# Side-chain replacements in an antibody Fv against the Homer 1 WH1 domain

The target was the WH1 domain of human Homer protein homolog 1, a postsynaptic scaffold protein that uses this domain to recognize proline-rich motifs. The site was a stretch of beta sheet with exposed aromatic side chains, bordered by loops rich in lysine and threonine.

Target sequence: MGEQPIFSTRAHVFQIDPNTKKNWVPTSKHAVTVSYFYDSTRNVYRIISLDGSKAIINSTITPNMTFTKTSQKFGQWADSRANTVYGLGFSSEHHLSKFAEKFQEFKEAA

Starting Fv: VH: QVQLVQSGAEVKKPGASVKVSCKASGYNIETSPVNWMRQAPGQGLEWMGWIFQYIGEITYADKFQGRVTFTLDTSISTAYMELSRLRSDDTAVYYCARLDLLYGVLDYWGQGTLVTVSS VL: DVVMTQSPLSLPVTLGQPASISCRSSQSLLANNLNNRLHWYLQKPGQSPQLLIYLASNRYSGVPDRFSGSGSGTDFTLKISRVEAEDVGVYYCMQGTQYPHTFGQGTKLEIK

A model of the two together, with the target as the first chain:
């Protein structure tokens, strides 16, 4: 994993309920930092979020991933390695849009 | 099973307020936005706004700003829409619906609550 | 506000024949979202609306394959390849791209 984030934001973190595949389950109680990193050891971009010492997102961006804005303040992407869908709730449409722009940027750089 | 069950029909006089309830089952009402719509007799659907309790966000359509309030009581899985200073043109069927954030759509709707405003 | 315009507003159809409903938005539904947030609903007589098509072209779970959606940007179409009696009702398009979310006027489908 890289040493410094290359972009950071604040969001509430969710994962899809694996049983229903329709309901979101929050993985953070409040907004937490969500960051993009470049992992120089593996030459990949990652999305990392910690809640305390626990990684609640550790997602490697791959060319087949898509970040989808499903409301003005909520976006998601599937991670087949983690076998989940991550969801992020933002305090503003601007923060959501910026996160989506960075996702596309780093997806294309991969 | 996801289900939204609304409170019963109401008759109100102009100037009064109405509070419509929407009880959710089969999912966590706090983590999926609840949307409110209305439909006047013989007319189309009108979006009133939404509440996304978990992230602390409420949006009211400009037309209703200042007259409508959305709340949730998570202990009984119930959303509320309160519309004040009622007018005769507020006569409508009021719907709650869940926004399915996986697909970005209103996938489950309540059965509707008729609110009639007349002298 | 984004104005959603449906055509036709009244659609009498013979059983077994195709039907097509147009929905046009006053602004592109791709702006600021990277996808078409255009959805189609059917409101059967006496019922609440039910979802048919989401994001312009995706059939919702349990929707028969005779329903299809297409279009992008400002122009969208719902097609029913062979109309059945259970398809009677009012069809609405809805945009979810900008606040306030807005609906088309509705298209009443009837069997003639």
């Amino acid at each position: 994993m890289g040493e410094q984030p290359i972009f950071s934001t604040r969001a509430h973190v969710f994962q899809i309920d694996p049983n229903t595949k329709k309901n979101w389950v929050p993985t953070s109680k409040h907004a937490v930092t969500v960051s993009y990193f470049y992992d120089s050891t593996r030459n990949v971009y990652r999305i990392i979020s910690l809640d305390g010492s626990k990684a609640i997102i550790n997602s490697t961006i791959t060319p087949n991933m898509t970040f989808t804005k499903t409301s003005q303040k909520f976006g998601q992407w599937a991670d087949s390695r983690a076998n989940t869908v991550y969801g992020l709730g933002f305090s503003s449409e601007h923060h959501l849009s910026k996160f989506a722009e960075k996702f596309q940027e780093f997806k294309e750089a991969a | 099973q996801v289900q939204l069950v609304q409170s019963g029909a109401e008759v109100k006089k102009p100037g009064a307020s109405v509070k419509v309830s929407c009880k959710a089952s089969g999912y966590n009402i706090e983590t999926s936005p609840v949307n409110w719509m209305r439909q006047a007799p013989g007319q189309g659907l009108e979006w009133m706004g939404w509440i996304f309790q978990y992230i602390g966000e409420i949006t009211y359509a400009d037309k209703f700003q200042g007259r409508v309030t959305f709340t949730l009581d998570t202990s009984i899985s119930t959303a509320y829409m309160e519309l004040s200073r009622l007018r005769s043109d507020d006569t409508a069927v009021y719907y709650c619906a869940r926004l399915d954030l996986l697909y970005g759509v209103l996938d489950y709707w309540g059965q509707g609550t008729l609110v009639t405003v007349s002298s | 506000d984004v104005v959603m315009t449906q055509s036709p507003l009244s659609l009498p159809v013979t059983l077994g024949q195709p039907a097509s409903i147009s929905c046009r938005s006053s602004q592109s539904l791709l702006a600021n979202n990277l996808n078409n947030r255009l959805h189609w609903y059917l409101q059967k007589p006496g019922q609440s609306p039910q979802l048919l098509i989401y994001l312009a072209s995706n059939r919702y779970s349990g929707v028969p394959d005779r329903f299809s959606g297409s279009g992008s940007g400002t122009d969208f179409t719902l097609k029913i390849s062979r109309v059945e009696a259970e398809d009677v009702g009012v069809y609405y398009c809805m945009q979810g791209t900008q606040y306030p979310h807005t609906f088309g006027q509705g298209t009443k489908l009837e069997i003639k």

All structures were computed, and every effect described here reflects how a predicted interface was rated, with nothing measured. Residues are numbered sequentially along each chain, without an antibody numbering scheme.

In the starting model, heavy-chain F52, Y54 and I55 of CDR-H2 gathered around target F14, while heavy-chain L101 of CDR-H3 lay against target W24 and F74. The light chain reached target K22 and Q72. Each candidate was made from and compared with the baseline, meaning the best design up to that point.

## Heavy-chain Y54->V + light-chain R37->W

The candidate carrying heavy-chain Y54->V + light-chain R37->W ranked worse than the start and was dropped. The tyrosine had covered target H12, F14 and P26 and hydrogen-bonded to the S28 backbone, whereas the arginine only grazed target K69 and T70. Valine would probably cover less of that surface, but the candidate could not be placed reliably, and either replacement might have been responsible.

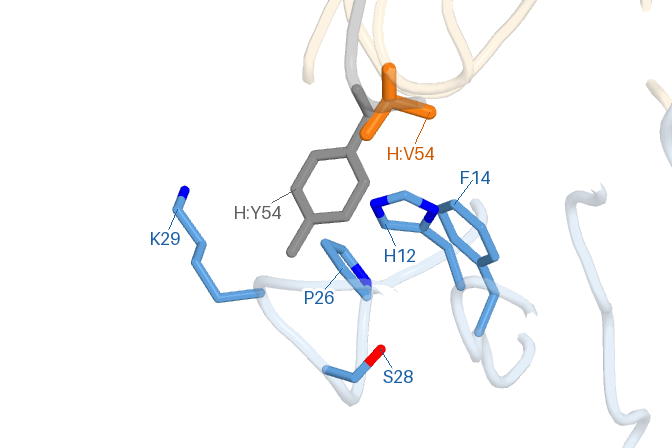
Heavy-chain Y54->V, with the old side chain in gray, the new one in orange, and target H12, F14, P26, S28 and K29 in blue. In every panel, a dashed line is a polar contact in that particular model; the description keeps to bonds found in a majority of the models.

## Heavy-chain G104->V + light-chain T97->S

With heavy-chain G104->V + light-chain T97->S, predicted affinity was far higher, and this became the baseline. The glycine had scarcely reached target T70. Valine packed against it, as heavy-chain L101 now did too, and heavy-chain I55 gained contact with target F74. Light-chain position 97 had no consistent contact in either form. Better nonpolar cover of the target threonine was a plausible explanation, although the two replacements were never separated.

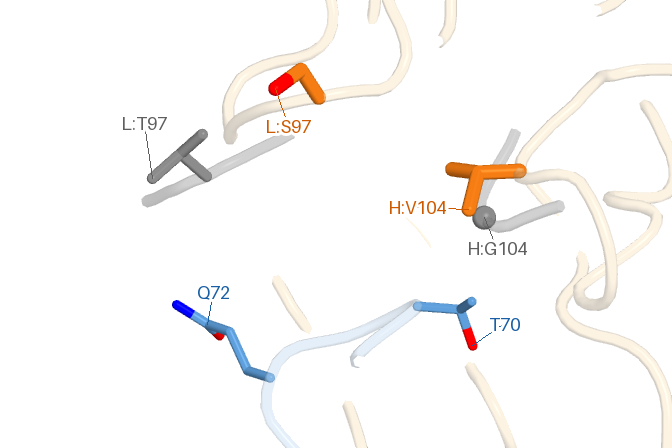
Heavy-chain G104->V + light-chain T97->S, with target T70 and Q72.

## Heavy-chain Q53->G + light-chain N35->K

Heavy-chain Q53->G + light-chain N35->K left the ranking essentially unchanged and was not kept. Neither position engaged the target steadily, before or after. Other contacts shifted in both directions: heavy-chain L102 picked up target I16, for example, while heavy-chain L101 lost target W24.

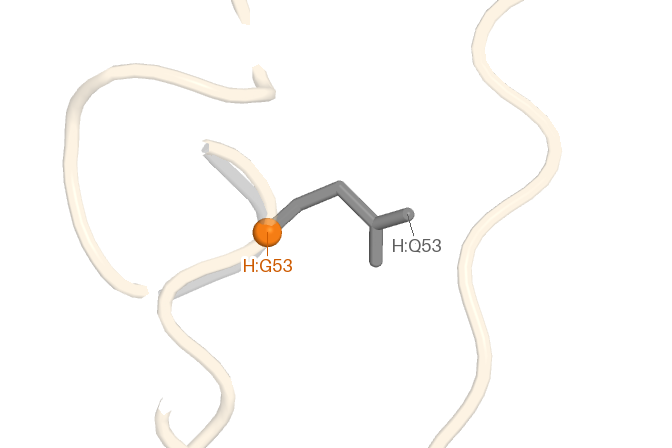
Heavy-chain Q53->G, with no target residue near enough to draw.

## Light-chain Y60->E

On its own, light-chain Y60->E came out level with the baseline, which stayed in place. The tyrosine, hydrogen-bonded to target K22 in the starting model, only brushed it in this baseline. Glutamate formed a salt bridge with that lysine. The charges were complementary, but an ion pair near solvent may barely repay the cost of shedding water.

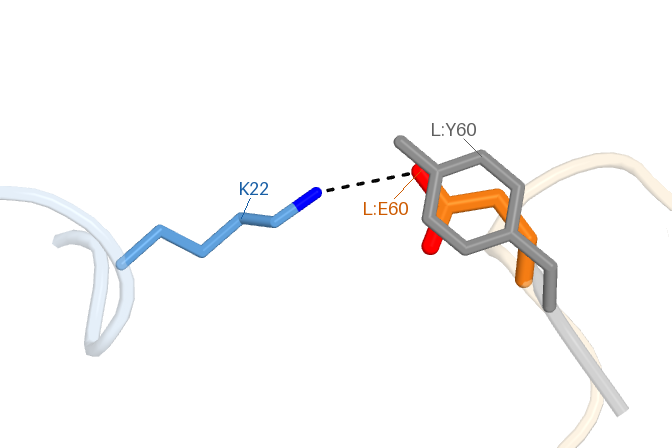
Light-chain Y60->E beside target K22.

## Light-chain N33->D + light-chain Y60->E

The pair light-chain N33->D + light-chain Y60->E came out slightly ahead in the prediction, and both were carried forward. Glutamate again bridged to target K22, while the aspartate, like the asparagine before it, hardly touched target T66 and T68. Light-chain N32 gained a hydrogen bond to target T68, and heavy-chain L102 reached target I16. Since the glutamate alone had been neutral, the small gain presumably came from the aspartate or the combination, though the aspartate's own contacts did not explain it.

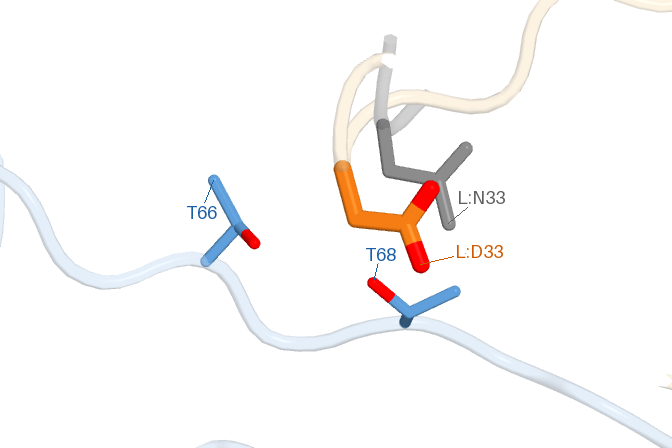
Light-chain N33->D near target T66 and T68.

## Heavy-chain F52->Y + light-chain E60->Y

Heavy-chain F52->Y + light-chain E60->Y was predicted to diminish binding sharply and was set aside. The phenylalanine had rested on target F14 and F74, which tyrosine only skimmed, and restoring the light-chain tyrosine removed the salt bridge to target K22. Heavy-chain I55 also lost target H12, and heavy-chain R98 lost its hydrogen bond to target N23. With two regions disturbed together, neither replacement could take the blame alone.

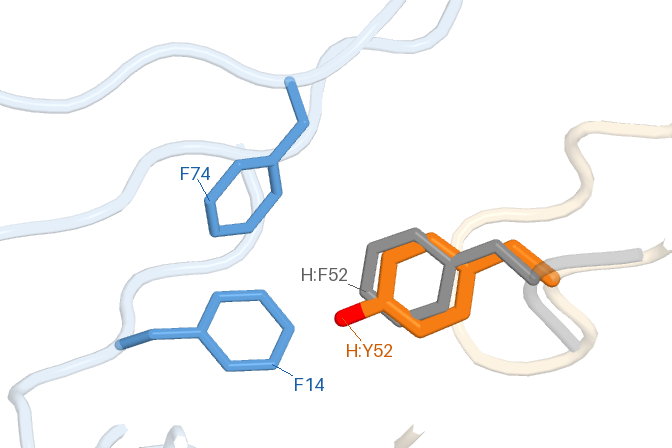
Heavy-chain F52->Y with target F14 and F74.

## Heavy-chain L102->D + light-chain N32->Q

After heavy-chain L102->D + light-chain N32->Q, predicted affinity was much lower, so the baseline stood. The leucine had packed against target I16 while its backbone hydrogen-bonded to target Q76. Aspartate still bonded to that glutamine but gave up the packing, putting a charge beside a nonpolar patch. On the light chain, glutamine touched target T68 without the asparagine's hydrogen bonds to T68 and the F67 backbone. Either change could have been costly.

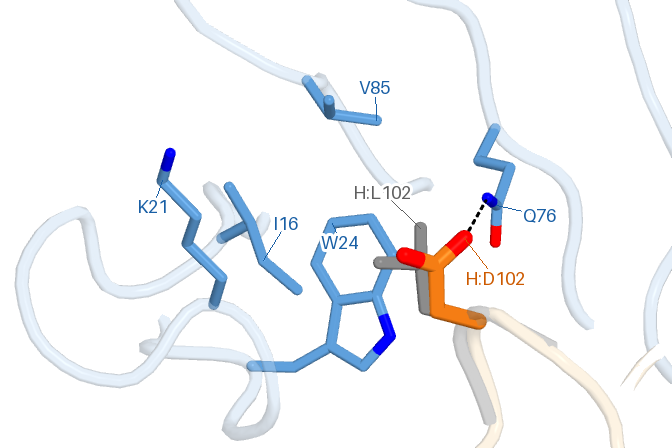
Heavy-chain L102->D among target I16, K21, W24, Q76 and V85.

## Heavy-chain L101->Q + light-chain D33->T

The candidate with heavy-chain L101->Q + light-chain D33->T ranked far worse and was discarded. Glutamine kept the leucine's contacts with target W24 and F74 but traded packing on T70 for polar contact alone. The threonine settled against target T68, which the aspartate had barely reached, while light-chain N32 lost its bond to the target F67 backbone. Burying an amide between aromatic rings may have been unfavorable, but this pair did not isolate that effect.

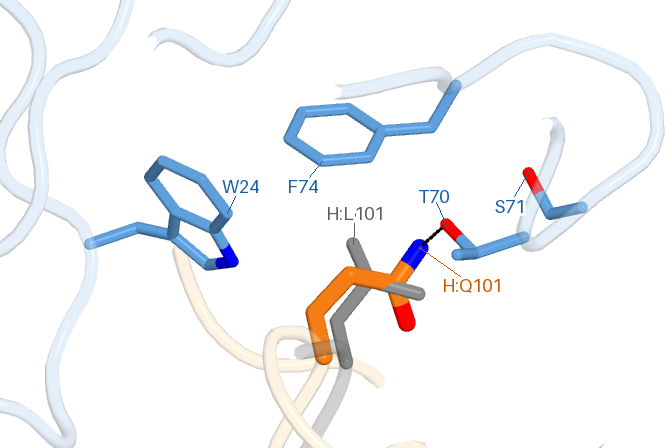
Heavy-chain L101->Q with target W24, T70, S71 and F74.

## Heavy-chain I55->N + heavy-chain R98->Y

Heavy-chain I55->N + heavy-chain R98->Y fell far behind in the prediction and went no further. The isoleucine had been nestled among target H12, F14, K73, F74 and G89, and the arginine had hydrogen-bonded to target N23. No dependable pose emerged for the candidate. A polar asparagine seemed a poor match for that largely aromatic patch, but the loss of the arginine might also have mattered.

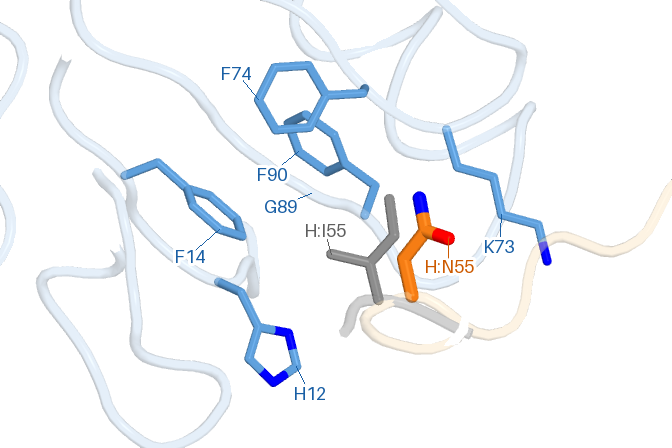
Heavy-chain I55->N with target H12, F14, K73, F74, G89 and F90.

## Heavy-chain Y54->L + heavy-chain L102->Y

Together, heavy-chain Y54->L + heavy-chain L102->Y were expected to reduce affinity greatly, and neither was kept. Leucine at position 54 held on to target F14 and P26 but lost H12 and the bond to the S28 backbone. Tyrosine at 102 spread beyond target I16 to W24, Q76 and V85, yet heavy-chain L101 lost target W24 and heavy-chain D107 lost its salt bridge to target K22. Broader contact at one position evidently did not ensure a better modelled interface.

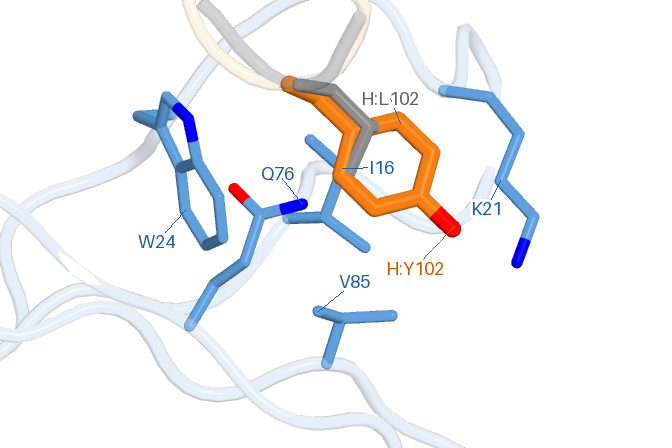
Heavy-chain L102->Y among target I16, K21, W24, Q76 and V85.

## Heavy-chain T31->F + light-chain N32->M

Heavy-chain T31->F + light-chain N32->M ranked worse, leaving the baseline as it was. Phenylalanine simply took over the threonine's contact with target P26. Methionine leaned on target T66 and could not reproduce the asparagine's hydrogen bonds to target T68 and the F67 backbone. As with the earlier glutamine, this suggested that a short amide suited the spot, though both tests included a second replacement.

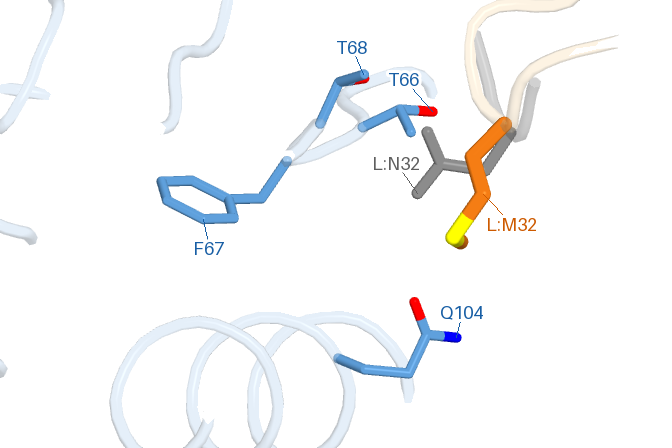
Light-chain N32->M with target T66, F67, T68 and Q104.

## Heavy-chain Y54->W

Heavy-chain Y54->W made no appreciable difference to predicted affinity and was not adopted. Tryptophan covered target H12, F14 and P26 as tyrosine had, and reached K29, but lacked the bond to the S28 backbone. Alongside the valine and leucine candidates, this hinted that a broad aromatic face mattered more here than the hydroxyl.

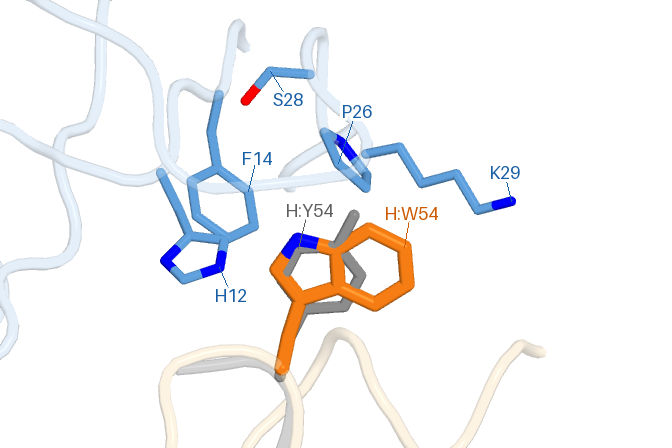
Heavy-chain Y54->W with target H12, F14, P26, S28 and K29.

## Heavy-chain D100->V

The single replacement heavy-chain D100->V was predicted to boost binding, and it entered the baseline. Despite its complementary charge, the aspartate had made only glancing contact with target K22. Valine packed against that lysine, while heavy-chain L102 gained target W24 and light-chain D33 gained target T68. The lysine already had acidic partners in heavy-chain D107 and light-chain E60, so covering its hydrocarbon stem was probably more useful than offering another carboxylate.

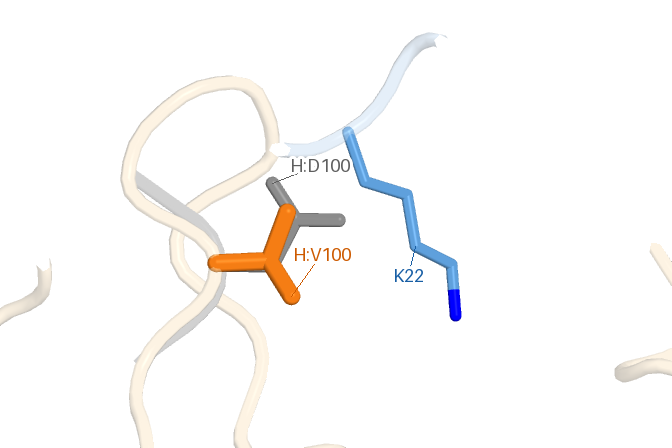
Heavy-chain D100->V beside target K22.

## Heavy-chain T31->W

With heavy-chain T31->W, the candidate ranked about the same, and threonine stayed. Tryptophan added target V25 to the existing P26 contact, but heavy-chain L101 slipped off target W24 and heavy-chain E57 lost its bond to the target K73 backbone. The gains and losses may have cancelled.

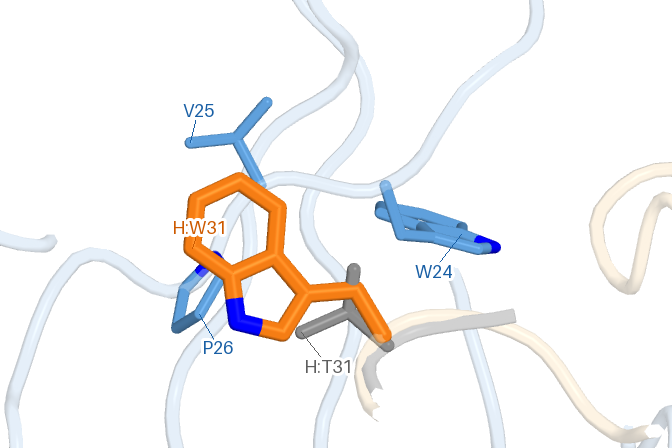
Heavy-chain T31->W with target W24, V25 and P26.

## Heavy-chain F52->Y

Tried alone, heavy-chain F52->Y was roughly neutral in the prediction and was not retained. The ring kept target F74 and lost F14, while the backbone of heavy-chain G56 gained a hydrogen bond to target K73. The hydroxyl was therefore tolerated in this baseline. The earlier steep drop may have depended on the accompanying light-chain E60->Y, or on the background before heavy-chain D100->V.

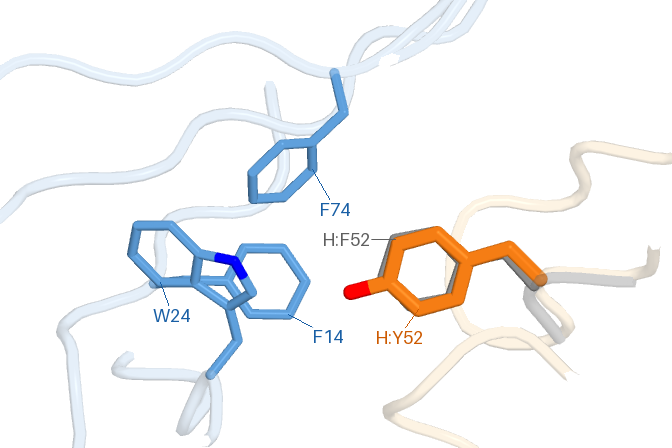
Heavy-chain F52->Y with target F14, W24 and F74.

## Light-chain G96->S + light-chain Y99->T

Light-chain G96->S + light-chain Y99->T finished about even with the baseline and was not taken up. Position 96 had no stable target contact as either residue, and threonine at 99 gave up the tyrosine's packing on target Q72. That contact appeared to be dispensable.

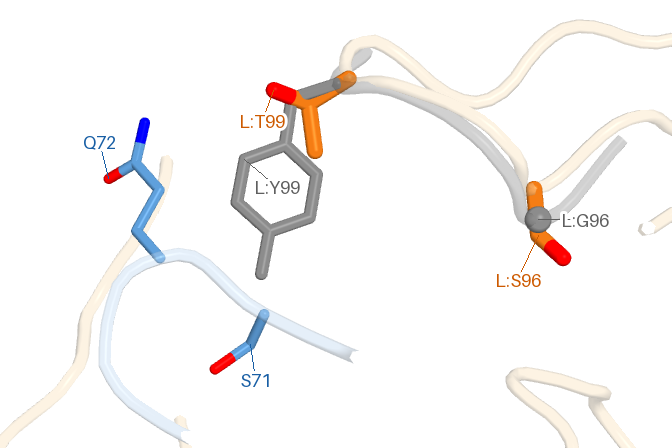
Light-chain G96->S + light-chain Y99->T, with target S71 and Q72.

## Heavy-chain L101->I + light-chain Y99->T

For heavy-chain L101->I + light-chain Y99->T, predicted affinity hardly moved, and the baseline was kept. Isoleucine preserved the packing on target W24, T70 and F74 and made a backbone hydrogen bond to T70, while the threonine only grazed target Q72. Read against the glutamine candidate, this suggested that nonpolar character at heavy-chain 101 counted for more than the exact branching.

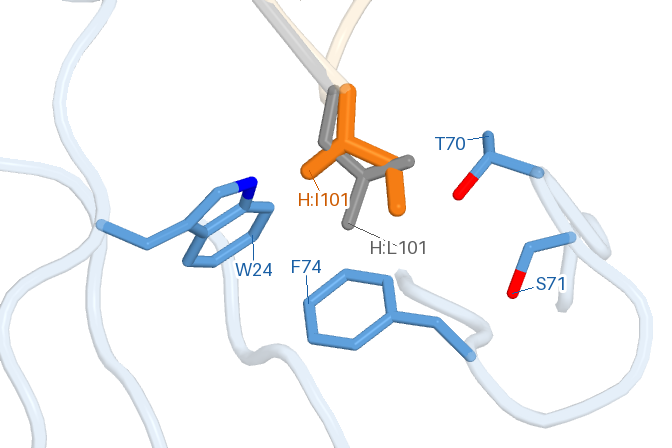
Heavy-chain L101->I with target W24, T70, S71 and F74.

## Light-chain D33->T

By itself, light-chain D33->T ranked on a par with the baseline and was not carried forward. The aspartate's contact with target T68 disappeared, and light-chain N32 lost its bond to the target F67 backbone while gaining contact with T66. Neither the aspartate nor that bond seemed essential. This also pointed toward heavy-chain L101->Q as the likelier cause of the earlier pair's decline, although the baseline had since changed.

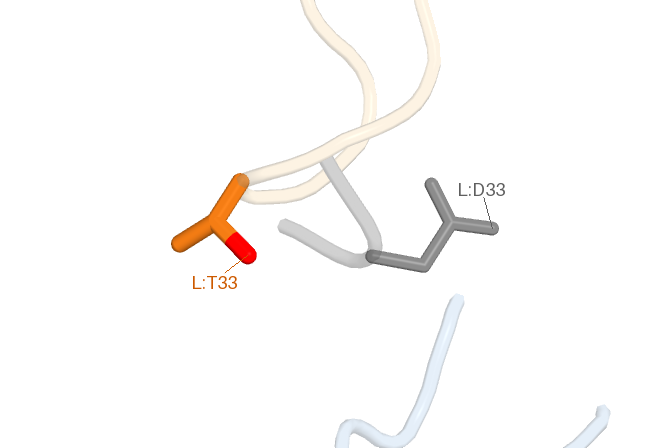
Light-chain D33->T, with the old binder superposed on the new pose and no target residue near enough to draw.

## The best design and what the predictions favored

The best design was the one produced by heavy-chain D100->V, which also carried heavy-chain G104->V and light-chain N33->D + Y60->E + T97->S. It ranked far better than the start, and its interface was predicted with confidence.

Final Fv: VH: QVQLVQSGAEVKKPGASVKVSCKASGYNIETSPVNWMRQAPGQGLEWMGWIFQYIGEITYADKFQGRVTFTLDTSISTAYMELSRLRSDDTAVYYCARLVLLYVVLDYWGQGTLVTVSS VL: DVVMTQSPLSLPVTLGQPASISCRSSQSLLANDLNNRLHWYLQKPGQSPQLLIYLASNRESGVPDRFSGSGSGTDFTLKISRVEAEDVGVYYCMQGSQYPHTFGQGTKLEIK

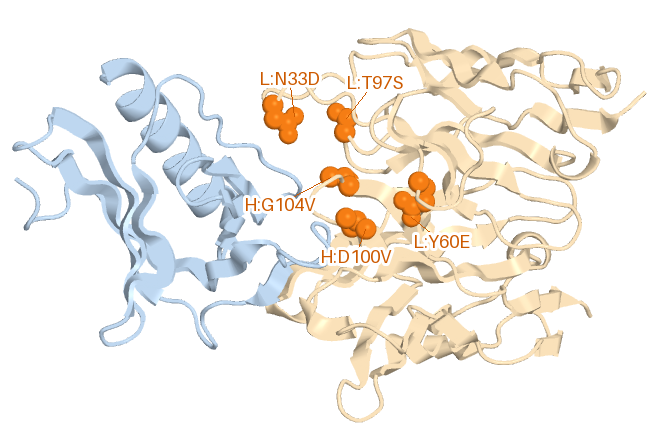
The whole final complex, with the target in pale blue, the binder in pale orange and the side chains that differ from the start as orange spheres.

The predictions favored nonpolar heavy-chain side chains over the target's aromatic surface. In CDR-H2, that meant a ring at 52 against target F74, a large aromatic at 54 over target H12, F14 and P26, and isoleucine at 55. In CDR-H3, it meant leucine or isoleucine at 101 against target W24 and F74, leucine at 102 by target I16, and valine at 104 on target T70. Most of these preferences were inferred from paired replacements.

The clearest isolated gain was valine at heavy-chain 100, packed against target K22 while heavy-chain D107 and light-chain E60 paired with its charge. Asparagine at light-chain 32 appeared to suit the polar edge around target T68. Heavy-chain 31 and 53 and light-chain 33, 35, 96 and 99 each accepted a replacement with little predicted effect.

The predictions argued against polar or charged side chains at heavy-chain 55, 101 and 102, smaller aliphatic ones at heavy-chain 54, and longer ones at light-chain 32, again on the evidence of pairs. Extra bulk at heavy-chain 31, 54 or 102 brought no predicted benefit, even where it touched more of the target.